Designing a nanobody against a general stress protein from Kurthia

Let's begin with a methionine. It sits on a helix of our target, the General stress protein 17M-like domain-containing protein from Kurthia, and offers a binder both a flexible, greasy side chain and a backbone available for hydrogen bonding. Every structure and binding effect we discuss is inferred by computation, and none has been measured.

Here is the target: MMNYFVVENAVRLKNQVDLLLKEGFERDQIYVFSRYEDRADDIAKALHISQVGVAEQGVMNSVKNLFTSRESELRTQLMSLGVTDEQANALDVHLDAGKLVVVATK

And here is the starting nanobody: QVQLQESGGGLVQPGGSLRLSCAASGSISGPNMRGWYRQAPGKQREPVAISINANYAIYAEPVKGRFTISRDNAQNKVYLQMNSLKPEDTAVYYCWLFLIPRREESWGQGTQVTVSS

Modelled complex:
Amino acid sequence: MMNYFVVENAVRLKNQVDLLLKEGFERDQIYVFSRYEDRADDIAKALHISQVGVAEQGVMNSVKNLFTSRESELRTQLMSLGVTDEQANALDVHLDAGKLVVVATK
Amino acid sequence: QVQLQESGGGLVQPGGSLRLSCAASGSISGPNMRGWYRQAPGKQREPVAISINANYAIYAEPVKGRFTISRDNAQNKVYLQMNSLKPEDTAVYYCWLFLIPRREESWGQGTQVTVSS
Repeated sequence: MMNYFVVENAVRLKNQVDLLLKEGFERDQIYVFSRYEDRADDIAKALHISQVGVAEQGVMNSVKNLFTSRESELRTQLMSLGVTDEQANALDVHLDAGKLVVVATK
Repeated sequence: QVQLQESGGGLVQPGGSLRLSCAASGSISGPNMRGWYRQAPGKQREPVAISINANYAIYAEPVKGRFTISRDNAQNKVYLQMNSLKPEDTAVYYCWLFLIPRREESWGQGTQVTVSS
């Protein structure tokens, strides 16, 4: 089961994470995305959630030379979690606007 | 743990085609990635084609336009269609599966592809 959410800032993101935890998601099943990798990393560390799980990070590192841009990397990561092509296009607009994306998957 | 078995490798002349097949045993549910890696003698194993989901795949630059990965979820299989083969495609090809929620990686035993006159 996969759910995704667009949130405007880290405060809203924390609230969304708290709701997902109450719904039975584990912290390592919750992923945060930002156009800026450092920002996503800082938020994930602060909230003790994943950007990408350790095993997924290993896989993405091994295929990283196949990406042409940060945008294509983000798209690939979102789609690996169950986001469709159409959804990824819509989320890209929000990421460009500086918003955050949260994905939860069981 | 899911078990993977490759088939379809062999010897082919330059310009020829092969279709690799990978059967998976067991149930695969939830988000997963499937793919093909290859390892030439004296080189590190490298990704060739990765199916991110049923509708999206990425390819290594040397094989773009020549290789196509596809899934058959009903038969629990993944394929690699290899066209316009070149001697530099000679390698052992490994089927690969990653179960995203379980964070489990599985590998096949490999099938040899040799492109030579």

We number each chain sequentially, without an antibody numbering scheme, which makes our methionine Met79. The binder's CDR2 gathers around it and extends to target Leu66 and Phe67. CDR1 lies against target Met60, Ser80 and Leu81, CDR3 covers target Val59, and framework Tyr37 hydrogen-bonds to target Ser62. Each mutant is made from, and compared with, the best design so far, which I call the parent sequence.

1. We assess the E105Q mutant, and the predicted verdict is inconsequential. In CDR3, Glu105 only grazes target Val59, whereas glutamine settles against it. A neutral amide might seem an easier neighbour for valine than a charge, but the closer contact brings no clear benefit, so we keep the starting sequence.

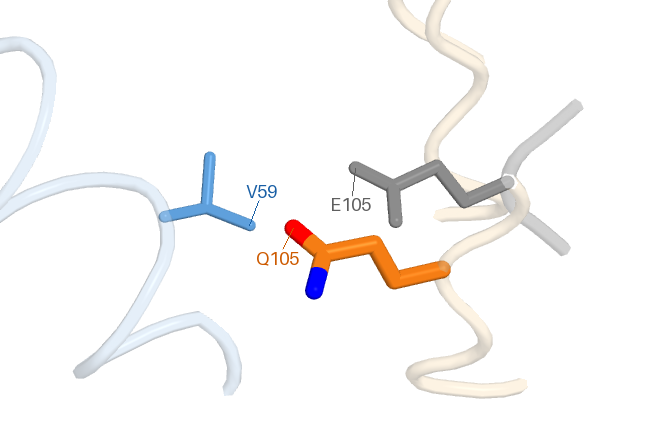
E105Q beside target Val59, with the old side chain in gray, the new one in orange and the target in blue. The close-ups each come from a single predicted structure, whose polar contacts are dashed; a bond that most other predictions lack is treated as absent in the text.

2. Y59S with F98R is predicted to leave the binder holding the target less tightly. In the parent sequence, CDR2 Tyr59 just brushes target Leu66, and CDR3 Phe98 rests on target Val59. The mutant cannot be placed reliably. Putting a charge against valine is a plausible cause, although we cannot separate the two substitutions.

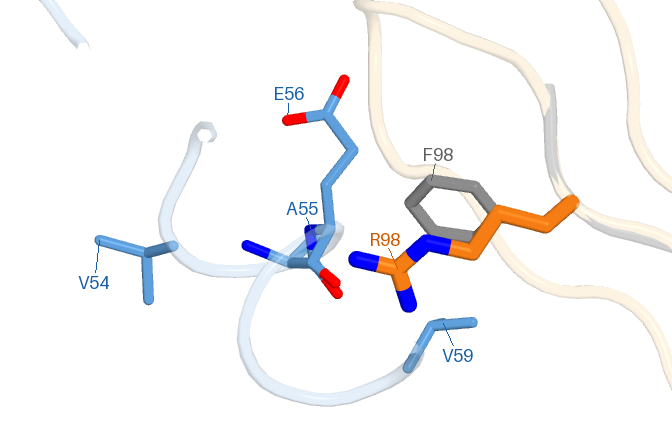
F98R, with the mutant laid onto the earlier design's pose, near target Val54, Ala55, Glu56 and Val59.

3. When you put F98L into the binder, predicted affinity holds. Leucine gives up the ring's contact with target Val59 and finds no lasting partner. Elsewhere in CDR3, Ile100 now meets target Tyr31 and Arg102 forms a salt bridge with target Asp28, which may compensate. With no net gain, Phe98 stays.

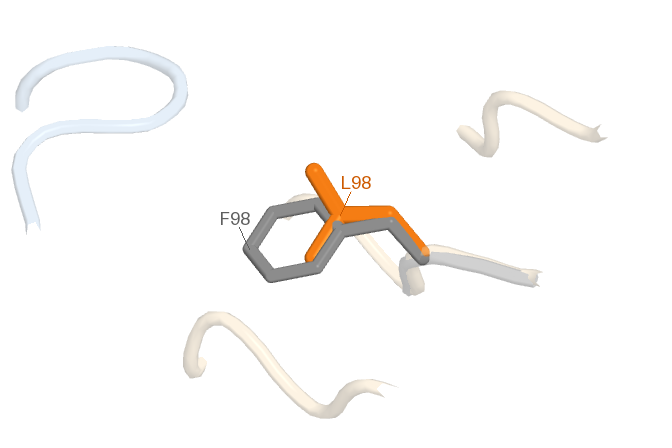
F98L, with the old binder laid onto the new pose and no target residue near enough to draw.

4. According to the structural model, F98V leaves binding essentially unaffected. Valine touches target Val59, as phenylalanine does. So this CDR3 position seems not to need an aromatic ring, and a smaller nonpolar side chain will serve. The parent sequence is unchanged.

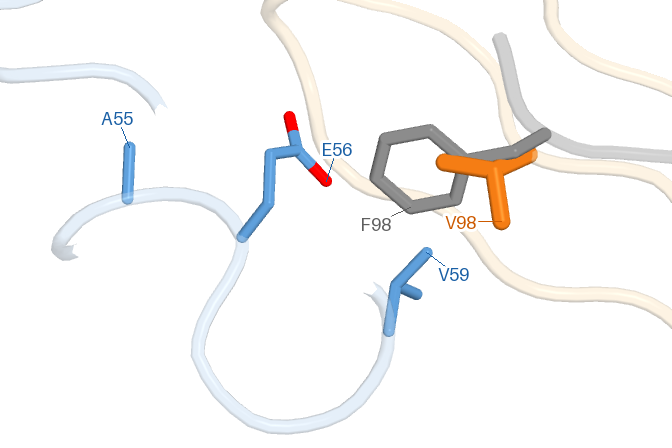
F98V with target Ala55, Glu56 and Val59.

5. The modelled interface for Y56F with I100G is likely worse than that of the parent sequence. Beforehand, CDR2 Tyr56 lies on target Met79 and CDR3 Ile100 on target Ser80; afterwards, we have no dependable pose. Phenylalanine removes only a hydroxyl, while glycine removes a whole side chain and loosens the loop. I suspect the glycine, but either could be responsible.

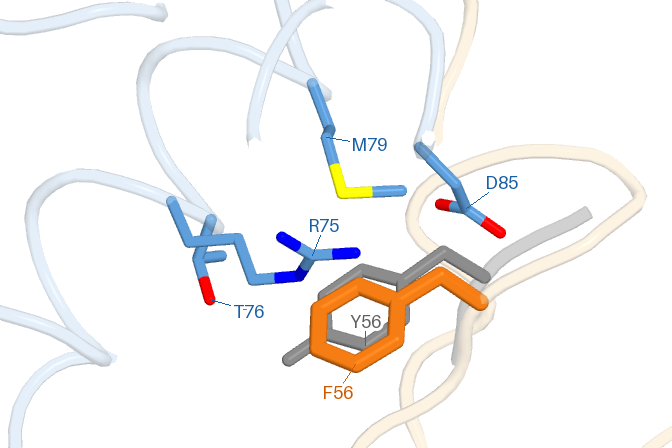
Y56F with target Arg75, Thr76, Met79 and Asp85.

6. For F98D, the computed verdict is detrimental. The parent's Phe98 covers target Val59, and with aspartate there the binder finds no convincing placement. Since leucine and valine are tolerated, losing the ring is unlikely to be the trouble. More probably, it is costly to strip water from a carboxylate beside a nonpolar surface.

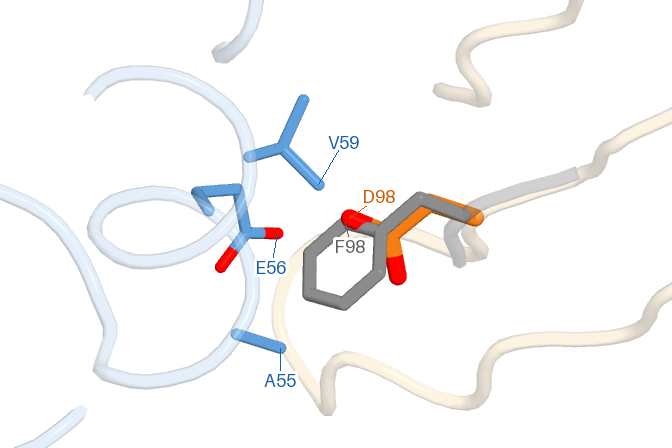
F98D with target Ala55, Glu56 and Val59.

7. We expect I52F with I58A to leave the binder attached less tightly. Both positions are in CDR2, where Ile52 fits against target Thr76, Met79 and Ser80, and Ile58 against target Leu66 and Phe67. The mutant's pose is too uncertain to read. The ring may crowd the helix, the alanine may leave a hydrophobic patch uncovered, or both.

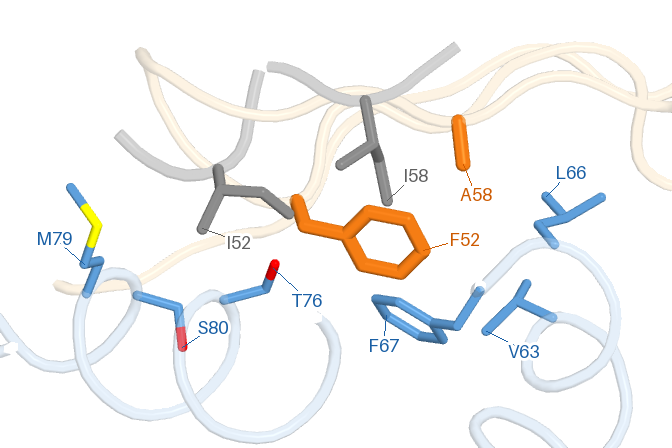
I52F and I58A with target Val63, Leu66, Phe67, Thr76, Met79 and Ser80.

8. When you put I52T and I58L into the binder, predicted affinity rises. Threonine, branched like isoleucine but smaller, keeps target Thr76, Met79 and Ser80. Leucine keeps target Leu66 and Phe67 and also reaches Thr76. Around them, binder Ile50, Tyr56 and Ile100 pick up target Leu66, Arg75 and Tyr31 respectively, although binder Asn53 loses its hydrogen bond to the backbone of target Met79. The broader packing may outweigh that loss. Both substitutions go forward into a new parent sequence.

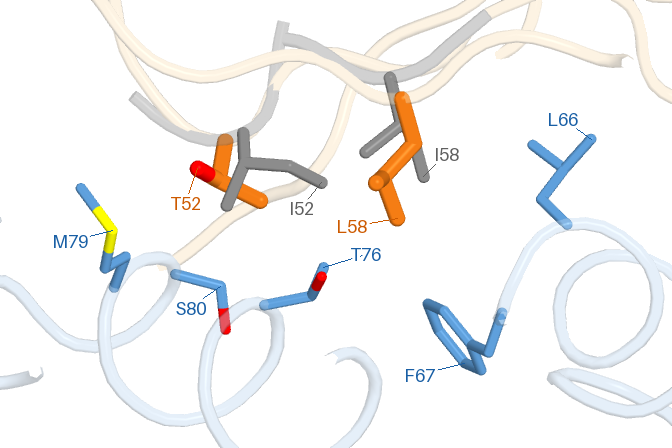
I52T and I58L with target Leu66, Phe67, Thr76, Met79 and Ser80.

9. According to the model, P101H greatly increases binding. Pro101 in CDR3 hardly reaches target Tyr31. Histidine hydrogen-bonds to that tyrosine and to the backbone of target Asp28 and Thr105, while nestling against target Gln29, Tyr31 and Thr105. Think about what an imidazole offers: a flat face for packing, and nitrogens that can donate or accept hydrogen bonds. That combination appears well suited to this polar corner of the target. His101 joins the parent sequence.

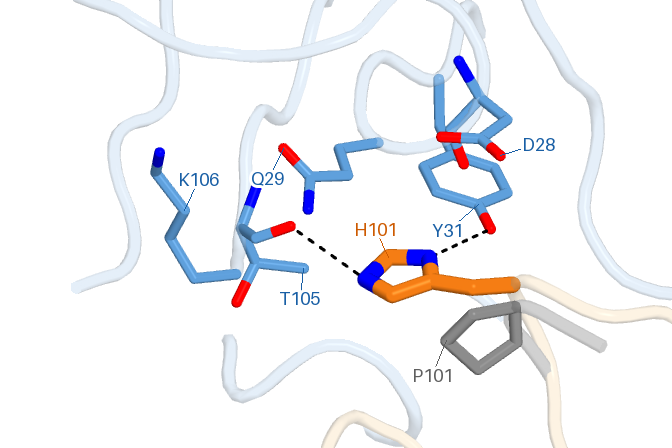
P101H with target Asp28, Gln29, Tyr31, Thr105 and Lys106.

10. The modelled interface for E105Q, on this new background, is likely equal to that of the parent sequence. Glutamate and glutamine both lie against target Val59, so the charge seems to matter little. A salt bridge between binder Arg103 and target Glu56 also disappears, at no evident cost. We keep Glu105.

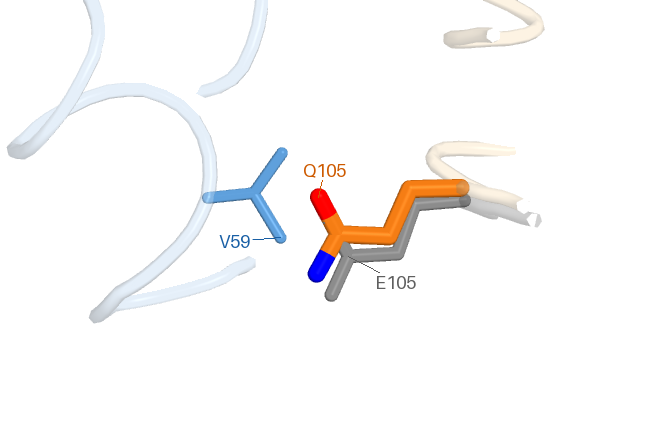
E105Q with target Val59.

11. Assessing Y56R gives a predicted verdict of detrimental. Tyr56 in CDR2 lies across target Arg75, Thr76 and Met79. Arginine preserves those contacts and even adds hydrogen bonds to target Ser72 and Thr76, but it brings its positive charge close to target Arg75. Repulsion, perhaps along with the loss of a rigid ring, seems to cost more than the new bonds repay. Binder Ile100 also slips off target Leu81, and we keep the tyrosine.

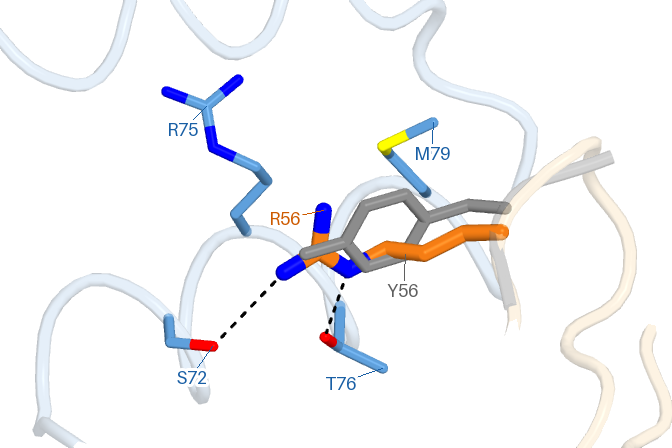
Y56R with target Ser72, Arg75, Thr76 and Met79.

12. H101S is expected to leave the binder gripping the target far less tightly. Serine still hydrogen-bonds to target Tyr31, but the ring's packing goes, as do the bonds to the backbone of target Asp28 and Thr105. The bridge from binder Arg103 to target Glu56 goes too, though E105Q loses that harmlessly. The likelier explanation is that serine is too short to span this site.

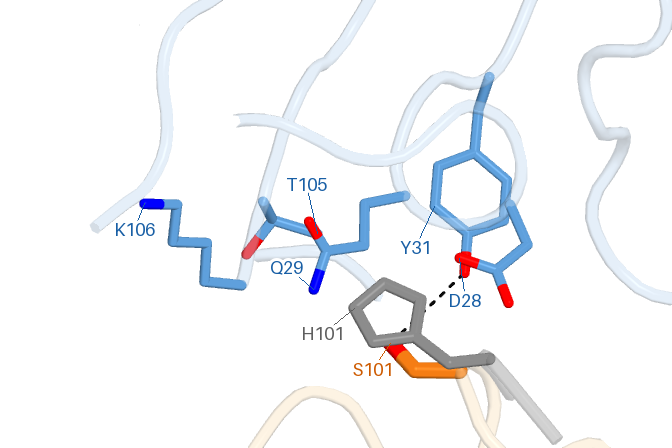
H101S with target Asp28, Gln29, Tyr31, Thr105 and Lys106.

13. When you put H101I into the binder, predicted affinity falls steeply. Isoleucine touches only target Thr105 and makes none of histidine's hydrogen bonds. Binder Ile100 also loses target Leu81, and binder Arg103 loses target Glu56. Set this beside serine, and it appears that neither a small polar group nor nonpolar bulk can replace a ring that both packs and bonds.

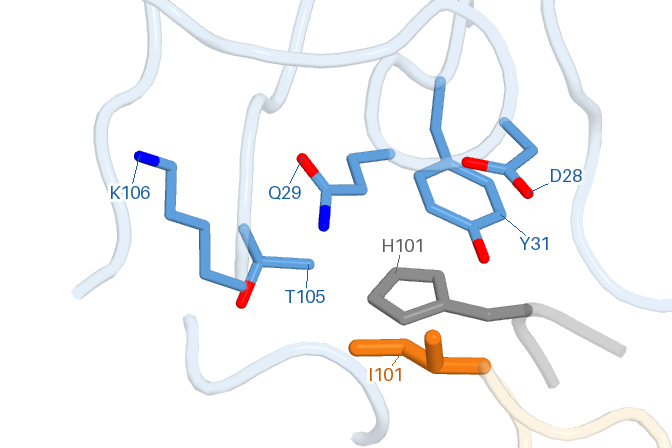
H101I with target Asp28, Gln29, Tyr31, Thr105 and Lys106.

14. In the model, A54E with H101P sharply decreases binding, and no trustworthy pose emerges. Ala54 in CDR2 only skims target Met79 and Val83, whereas His101 is closely engaged around target Tyr31. Restoring proline undoes a large predicted gain and could explain the result by itself, so we learn little about the glutamate.

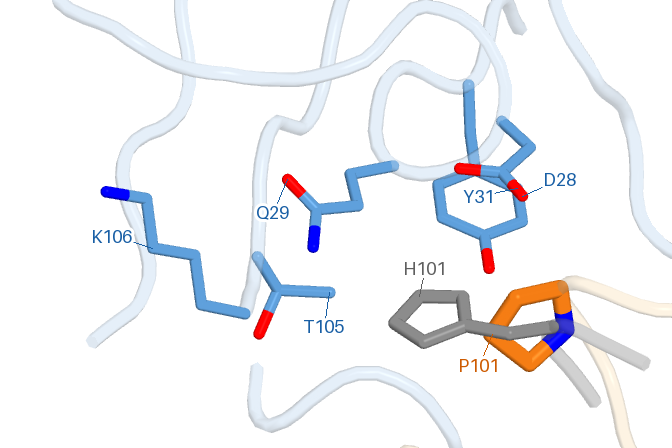
H101P with target Asp28, Gln29, Tyr31, Thr105 and Lys106.

15. The modelled interface for T52V with R103N is likely better than that of the parent sequence. In the current parent, CDR2 Thr52 touches only target Ser80. Valine, with a methyl in place of the hydroxyl, regains target Thr76 and Met79. In CDR3, Asn103 trades arginine's salt bridge with target Glu56 for contact with target Ala55. Binder Asn53 recovers its bond to the backbone of target Met79, and the backbone of binder Ile100 bonds to target Tyr31. Against that, binder Pro47 leaves target Ser62, and binder Tyr56 leaves target Arg75 and Thr76. A snugger fit in either loop could explain the gain, and we carry both substitutions forward.

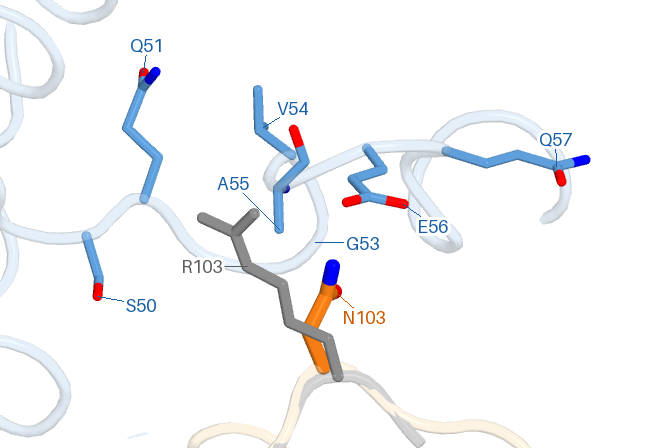
R103N with target Ser50, Gln51 and the stretch from Gly53 to Gln57.

16. For F98M with I100N, the computed verdict is detrimental. In CDR3, Phe98 covers target Gly53 and Val59, while methionine merely brushes target Met60. Asn100 keeps the backbone bond to target Tyr31, hydrogen-bonds to target Ser80 and touches Leu81, but it gives up isoleucine's packing on target Tyr31, Val52 and Ser80. New contacts from binder Met33, Tyr56 and His101 do not make up the difference. Lost hydrophobic packing is a reasonable explanation, though we cannot assign it to one substitution.

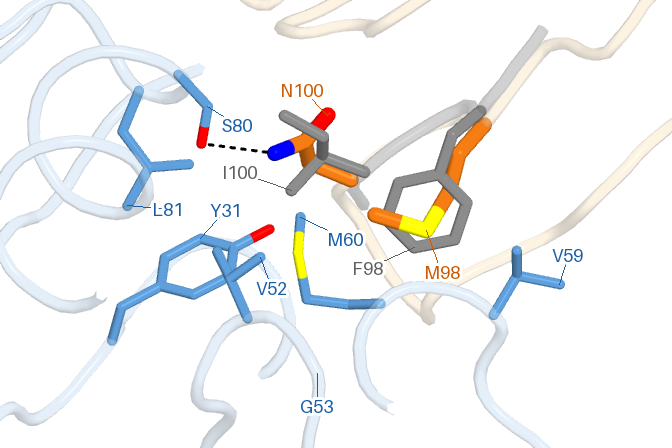
I100N and F98M with target Tyr31, Val52, Gly53, Val59, Met60, Ser80 and Leu81.

17. P31S with N103I is predicted to leave the binder holding on far less tightly. In the parent sequence, CDR1 Pro31 rests on target Leu81 and CDR3 Asn103 on target Ala55. The mutant has no reliable pose, so contacts cannot explain the drop. Serine might relax CDR1, or isoleucine might distort CDR3, and we take neither forward.

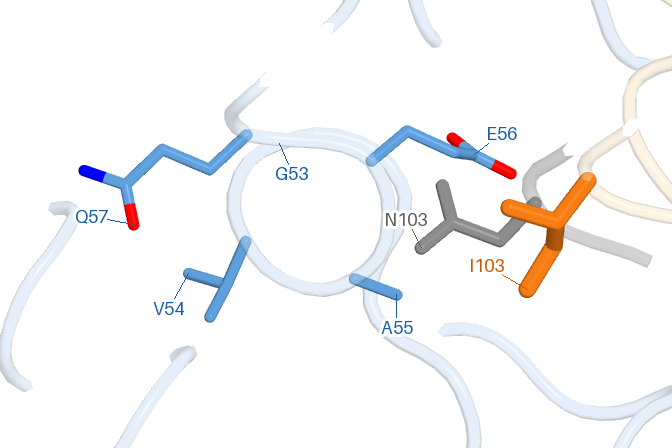
N103I with target Gly53, Val54, Ala55, Glu56 and Gln57.

18. When you put L58I into the binder, predicted affinity holds. Isoleucine in CDR2 keeps target Leu66 and Phe67 but lets go of Thr76, while framework Pro47 regains target Ser62. Either isomer seems to cover this patch adequately, which cautions us against crediting leucine alone for the earlier gain with I52T and I58L. Leu58 stays.

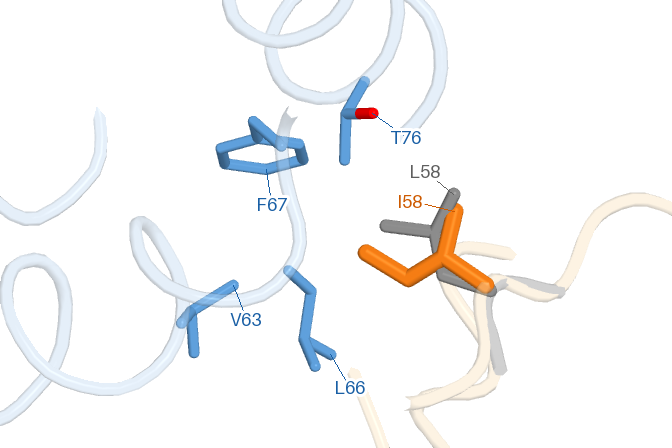
L58I with target Val63, Leu66, Phe67 and Thr76.

So the best design overall is mutant 15, which differs from the start by I52V, I58L, P101H and R103N. It is predicted to bind far better than the starting nanobody, and its interface is modelled with confidence.

Here is its sequence: QVQLQESGGGLVQPGGSLRLSCAASGSISGPNMRGWYRQAPGKQREPVAISVNANYALYAEPVKGRFTISRDNAQNKVYLQMNSLKPEDTAVYYCWLFLIHRNEESWGQGTQVTVSS

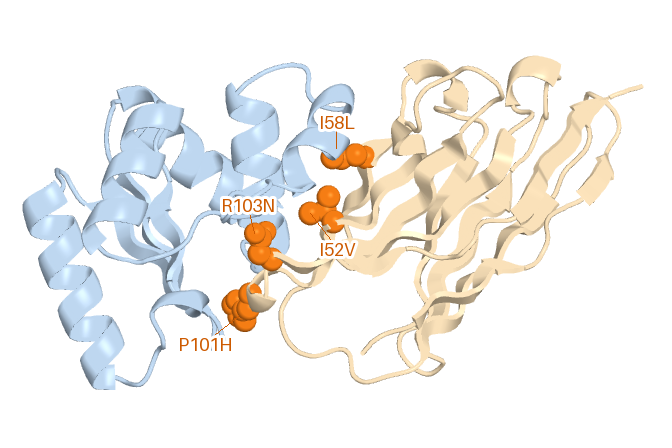
The whole final complex, with the target in pale blue, the binder in pale orange and the side chains that differ from the start as orange spheres.

What, then, does this target want from a binder? Most clearly, the predictions favor histidine at binder position 101, packing and hydrogen-bonding among target Asp28, Gln29, Tyr31 and Thr105. Nearby, they favor a nonpolar side chain at 98, facing target Val59, where phenylalanine, leucine and valine do about equally well on the starting background. Isoleucine at 100 and asparagine at 103 are also favored, though that evidence comes from paired substitutions. Position 105 takes glutamate or glutamine.

In CDR2, the predictions favor a compact, branched residue such as valine at 52, against target Thr76, Met79 and Ser80. They favor tyrosine at 56, on target Met79, and leucine or isoleucine at 58, over target Leu66 and Phe67. Binder Met33, Tyr37, Pro47, Ile50, Asn53 and Trp96 also line the interface, but their preferences are untested.

The substitutions to avoid, by these predictions, are serine, isoleucine or proline at 101, aspartate and perhaps any charge at 98, and arginine at 56 beside target Arg75. More tentatively, they argue against a bulky ring at 52, alanine at 58, glycine or asparagine at 100, and serine at 31 together with isoleucine at 103. Above all, they favor a new hydrogen bond when it comes with good packing and no like charge next door.